Editing a minibinder against class B sortase

The starting design was a 77-residue minibinder that laid one strand alongside a strand of class B sortase, with two helices resting on the surrounding surface. All structures here, and all gains, losses and neutral effects, were computed rather than measured.

Target sequence: MSTPDEPEYYLRRAFDKTSSQSRTPFVGAGSTIDSDLFIVYGHNMKNNTMFGTLDDYASKAFWEETPPLLFTTTTEYREYEIFAALKTRILYQDEPGYRWYYQAGDLTEKAFNELVSYLSENALYDTGITPSYGEQITILSTCSYQEDNGRFLIAARRIHTDTE

Starting binder: SAKFYNGDELILIVPRPEAKSEKVRKEIREIVKNQFRDLLEKGFSKEEIKKVIEKHRKKIGEKDAEILIKILEEVAQ

Structure prediction before any mutation:
């Protein structure tokens, strides 16, 4: 049985490590890029990264003009379609509420539906896209020094992989 | 597992650089530049990054791949 402190400590260390060394924080703990959900945490300290450019997705007009995300590794190519952009935060340990960041990994249908409902209900605008159970989801989360543990999230579902 | 900073795996996640308006293309360019800078700072060479883009050129699309390579060369000068 884990204590409440252990999950929060791990998430806080992942955030801090993104600013200093960050491999587990880059792809969230408990998952891989093949999991039903993987979360990519930003690495803003080295590059003054892109908090402003992820914030561009707060505009529906920007989202409408951007094509799917390209995901490219040494061995793979994937595309992801953004279905939600939202502002949220990391909750304090004893605070009630849904914790999207605990969901990384493989998901039951119930957990998947709860995640998608949370992301869609809190989205800044309606994209008209609702992932179905069985589709892979990724979340891009900004690293922020906002005082209330604020995060900007972009949630995307994996779409068409070209035939060989 | 996580490969972007600490392993041999190169991961690039960017919007497709060809977009309708010049304003949006400019913003996407900045996203791409930052990811390339991060990869270079981690020790991947320009040639390694270019090879990954070239390997997937057909799936990325010729025009988008050319834009990505142009941005990479600008960042790595």
């Amino acid at each position: 049985m884990s204590t409440p402190d252990e999950p929060e400590y791990y998430l806080r260390r992942a955030f801090d490590k993104t600013s200093s060394q960050s491999r587990t924080p880059f792809v969230g703990a408990g998952s891989t890029i093949d999991s039903d959900l993987f979360i990519v945490y930003g690495h803003n300290m080295k590059n003054n990264t892109m908090f402003g450019t992820l914030d561009d997705y707060a505009s529906k007009a920007f989202w409408e003009e951007t094509p799917p995300l390209l995901f490219t590794t040494t061995t793979e190519y994937r595309e992801y379609e953004i279905f939600a952009a939202l502002k949220t935060r990391i909750l304090y340990q004893d605070e009630p509420g849904y914790r999207w960041y605990y969901q990384a990994g493989d998901l039951t249908e119930k957990a998947f539906n709860e995640l998608v409902s949370y992301l869609s209900e809190n989205a800044l605008y309606d994209t008209g896209i609702t992932p179905s159970y069985g589709e892979q989801i990724t979340i891009l989360s900004t690293c922020s020094y906002q005082e209330d543990n604020g995060r900007f999230l972009i949630a995307a579902r994996r779409i068409h992989t070209d035939t060989e | 597992s996580a490969k972007f900073y600490n392993g041999d795996e190169l991961i690039l996640i960017v919007p497709r650089p060809e977009a309708k308006s010049e304003k949006v293309r400019k913003e996407i360019r900045e996203i791409v530049k930052n990811q390339f800078r991060d990869l270079l700072e981690k020790g991947f060479s320009k040639e390694e990054i270019k090879k990954v883009i070239e390997k997937h050129r057909k799936k990325i699309g010729e025009k988008d791949a050319e834009i990505l390579i142009k941005i990479l060369e600008e960042v790595a000068q």

Binder L12 and V14 paired through backbone hydrogen bonds with target T72 and L70. The binder's first helix lay against target T53, F62 and T66, and its second covered the stretch from T72 to Y77. Each step made one edit to the best design so far, called the reference, and was compared with it.

Step 1 was I13→E, in the binder's strand, where isoleucine rested against target F71. The variant was predicted to bind far less strongly. Glutamate touched target L70 and made a backbone hydrogen bond to it, but the pose shifted, and binder R16 and H56 lost their contacts with target Y77. The likely cause was a charge placed on a hydrophobic patch, where it would shed water without finding a partner.

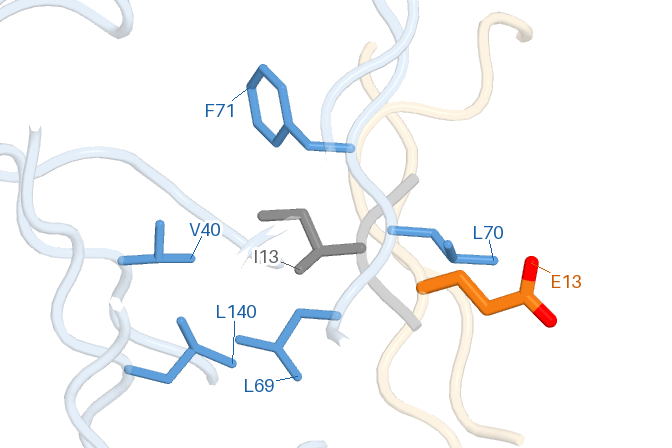
I13→E near target V40, L69, L70, F71 and L140, with the old side chain gray, the new one orange and target residues blue. Here and below, any dashes link polar atoms that lie close in one sampled model; some don't hold up in repeat predictions, and the text doesn't count them.

Step 2, K59→P, replaced a second-helix lysine lying against target Y77 and D162. The computed call was no change, so the reference stayed. Proline kept the Y77 contact, with a backbone hydrogen bond there too, and binder V52 reached target T72. Proline usually strains a helix, and these contacts may have offset any such cost.

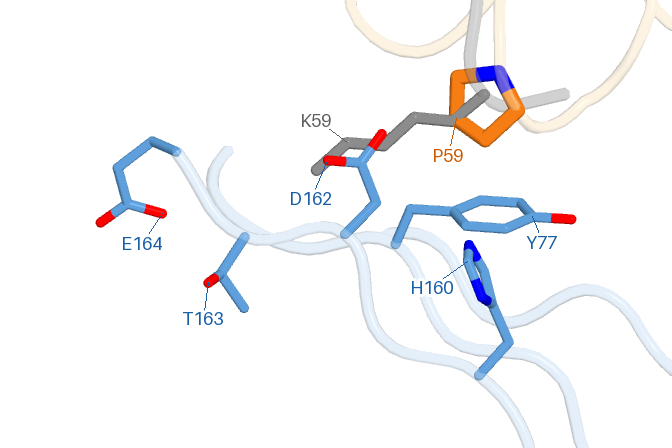
K59→P beside target Y77 and D162.

Step 3 was R16→Y, in the loop after the binder's strand. Arginine touched target P67 and L70, hydrogen-bonded to Y77 and formed a salt bridge with E79. Predicted binding was weaker than that of the reference. Tyrosine kept the packing, hydrogen-bonded to target Y77 and E79, and added a backbone bond to P68, while binder E9 and K55 gained contacts with target T73 and T74. Apparently these did not make up for losing the positive charge beside E79.

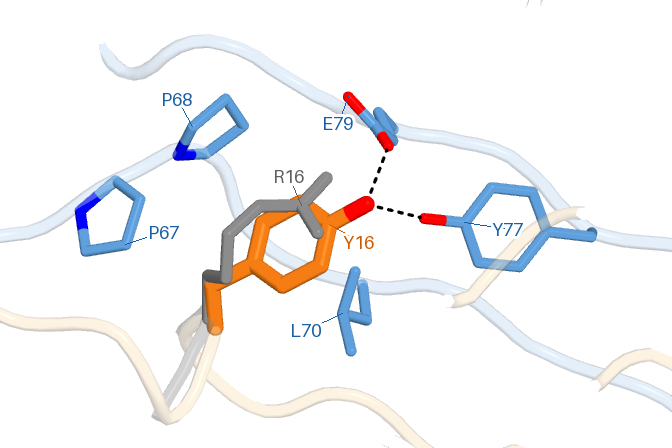
R16→Y among target P67, P68, L70, Y77 and E79.

Step 4, L10→A, shortened a binder loop residue that only grazed target T72, T73 and T74. The edit was a predicted loss for binding. Alanine remained faintly in touch with T72 and T73 but no longer reached T74, and binder A19 met target P67. Even loose cover from leucine seems to have been worth something.

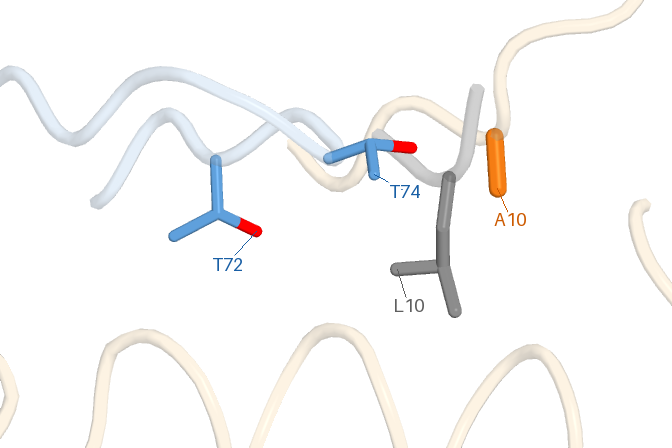
L10→A next to target T72 and T74.

Step 5 was N34→A, in the binder's first helix, where asparagine brushed target T49 and M50. The model suggested no effect on recognition, and the edit was not kept. Alanine settled against T49, while binder P15 and A19 picked up target T66 and P67. The amide had probably contributed little.

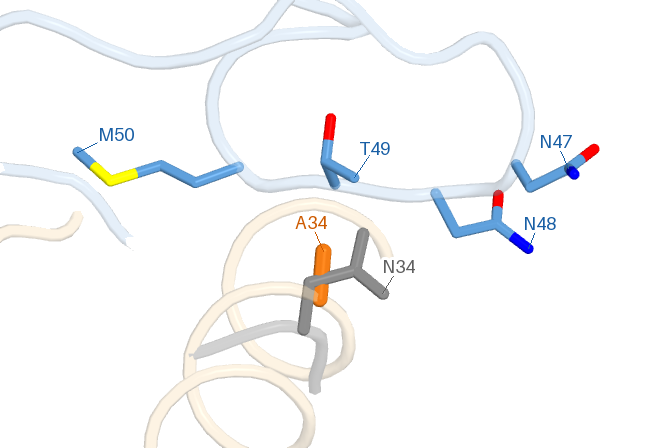
N34→A by target N47, N48, T49 and M50.

Step 6, R16→K, returned to the binder arginine that contacted target P67, L70, Y77 and E79. This variant was expected to bind more strongly, and it became the reference. Lysine gave up the Y77 hydrogen bond, kept the E79 salt bridge, and added packing and a backbone bond with target P68. Binder L12, A19 and V24 also gained contacts with target L70, P67 and T66, respectively. Tyrosine had made the P68 bond too, so the advantage plausibly came from seating the loop while keeping the charge pair.

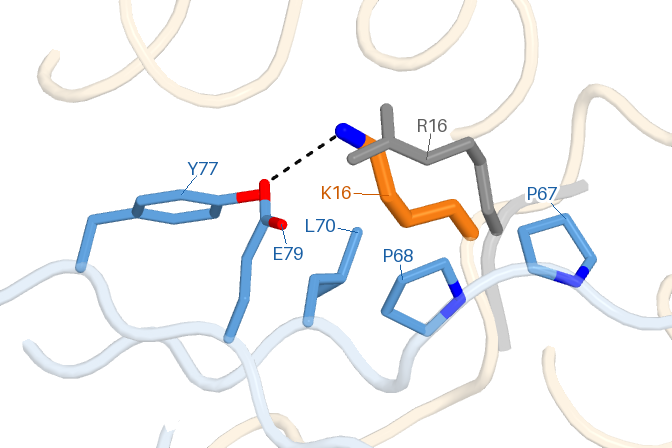
R16→K among target P67, P68, L70, Y77 and E79.

Step 7, F4→Y, added a hydroxyl to a binder loop ring that sat against target A14. The prediction came back as no change, leaving phenylalanine in place. The pose shifted and tyrosine only skimmed target S31 and T32. Binder N34 and Q35 gained target T49 and M50, while binder D38 left target T24 and P25, perhaps an even trade.

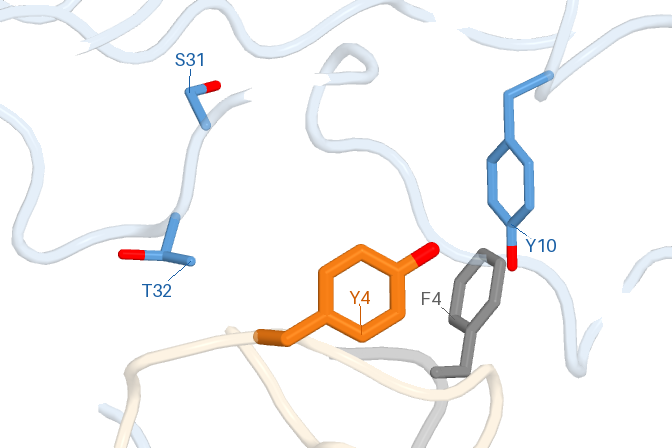
F4→Y near target Y10, S31 and T32, with the old binder laid onto the new pose.

Step 8 was L10→F, at the binder loop leucine that lay just within reach of target T72, T73 and T74. Modelled binding was stronger than that of the reference, and the edit was carried forward alongside K16. The ring made real contact with T73 and T74. Elsewhere binder K42 met target R23, and binder D38 lost target T24 and P25. A larger, flat side chain probably covered the threonines better, which fit the earlier loss with alanine.

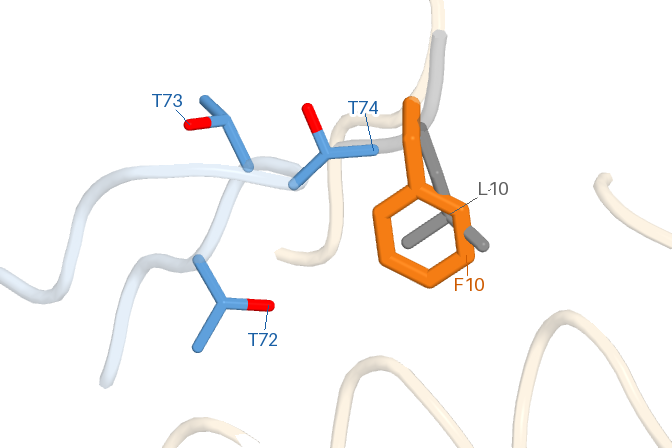
L10→F next to target T72, T73 and T74.

Step 9, R37→H, changed a first-helix arginine in marginal contact with target N48. The edit was computed to be binding-neutral and was set aside. Histidine found no lasting partner, though binder D8 formed a salt bridge with target R23. The position was probably too peripheral to matter much.

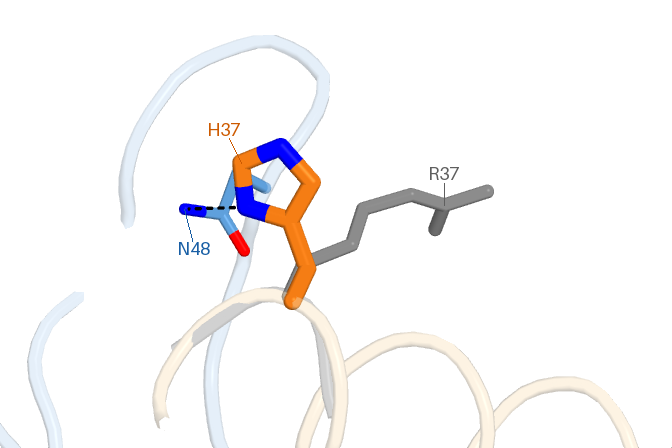
R37→H near target N48.

Step 10 was K55→S, in the binder's second helix, where lysine hydrogen-bonded to the backbone of target T74. The model indicated that recognition was unaffected, and lysine stayed. Serine hardly reached T74 and the bond was gone. Such a bond may be worth little when water can satisfy both partners.

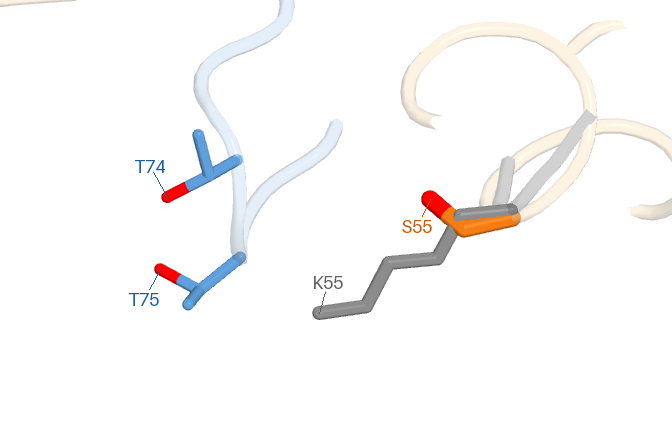
K55→S beside target T74 and T75.

Step 11, I11→M, altered the residue just before the binder's strand, which leaned on target F71. The variant was predicted to bind about as strongly and was not adopted. Methionine stretched across target P25, V27, V40 and F71, while binder K42 lost target R23. That loss, or the cost of ordering a flexible side chain, may have cancelled the wider contact.

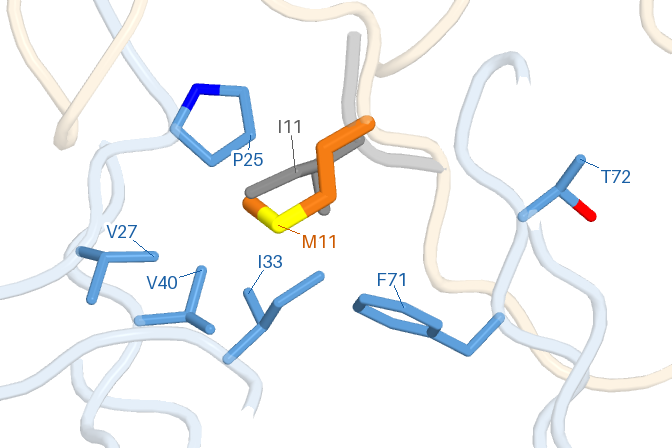
I11→M among target P25, V27, V40 and F71.

Step 12 was A19→P, at a binder loop alanine resting on target P67. The computed verdict was no change, so the reference stood. Proline sat only lightly by target E65 and P67. Binder P15, K16 and K20 gained packing with target T66, E79 and E65, and binder E27 was no longer close to the like-charged target D56, but binder V24 lost target T66. These small rearrangements seem to have balanced out.

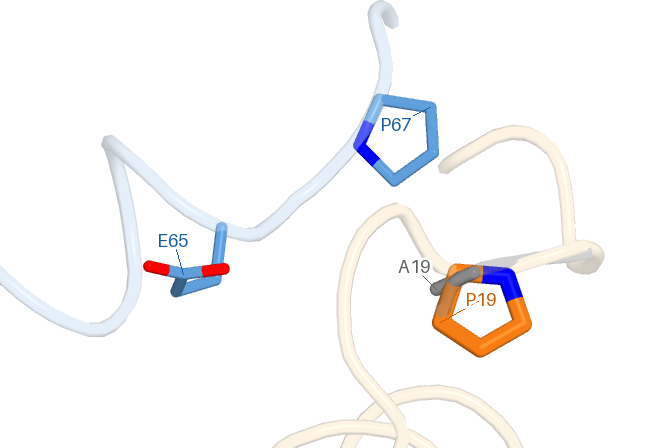
A19→P by target E65 and P67.

Step 13, E41→L, replaced a first-helix glutamate that scarcely met target Q21. Predicted binding was on par with the reference, which was retained. Leucine made no stable target contact, so its hydrophobic surface presumably had nothing to cover.

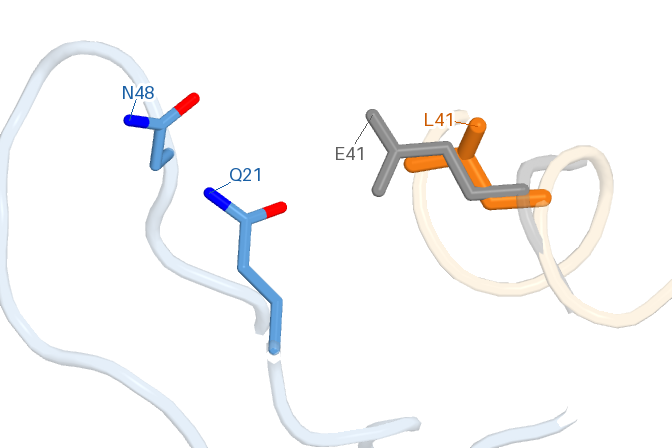
E41→L near target Q21 and N48.

Step 14, F10→A, removed the binder ring lying on target T73 and T74. The edit was a loss for modelled binding, and phenylalanine stayed. Alanine only grazed target T72 through T74, and the pose shifted. Binder I13, I31 and K42 lost target L69, T53 and R23, although binder N34 gained a hydrogen bond to the backbone of target N48. Together with the other edits here, this suggested that bulk at position 10 helped seat the binder.

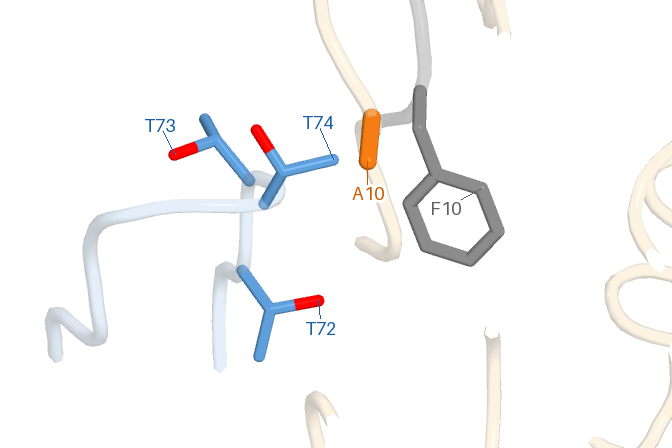
F10→A next to target T72, T73 and T74.

Step 15 was V24→A, in the binder's first helix, where valine nestled against target F62, E65 and T66. The model suggested that recognition was unchanged, and the edit was dropped. Alanine kept only E65, and binder K16 lost its packing against target P68. The contacts did not explain why this was tolerated.

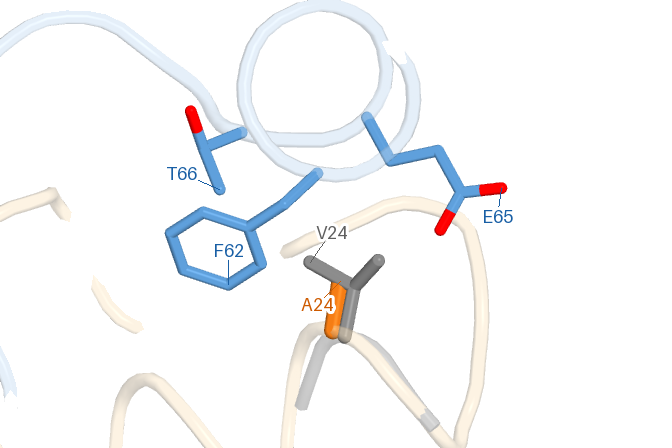
V24→A beside target F62, E65 and T66.

The best design overall was the one from step 8, carrying R16→K and L10→F. It was predicted to bind far better than the start, with a confidently modelled interface.

Final binder: SAKFYNGDEFILIVPKPEAKSEKVRKEIREIVKNQFRDLLEKGFSKEEIKKVIEKHRKKIGEKDAEILIKILEEVAQ

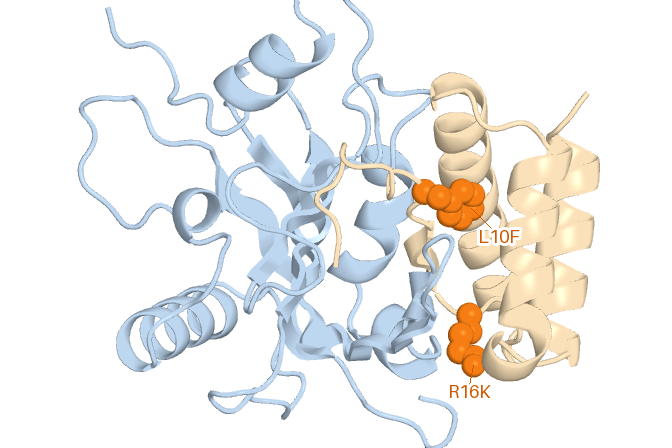
The whole final complex, with the target pale blue, the binder pale orange and the changed side chains, F10 and K16, as orange spheres.

For this target, the predictions favored a binder strand paired with target L70 and T72, with a hydrophobic side chain at binder position 13 facing target L69, F71 and L140. At position 16 they favored a positive charge for target E79, with lysine ahead of arginine. At position 10 they favored a large hydrophobic side chain over target T73 and T74, with phenylalanine ahead of leucine and leucine ahead of alanine. Binder H56 and I60 lay against target Y77, but were never varied, so their worth remained untested.

Binder positions 4, 11, 19, 24, 34, 37, 41, 55 and 59 each accepted the one substitution tried, with no clear change in predicted binding. The things to avoid, by these predictions, were an uncharged aromatic at 16, a small side chain at 10 and, most of all, an acidic residue at 13.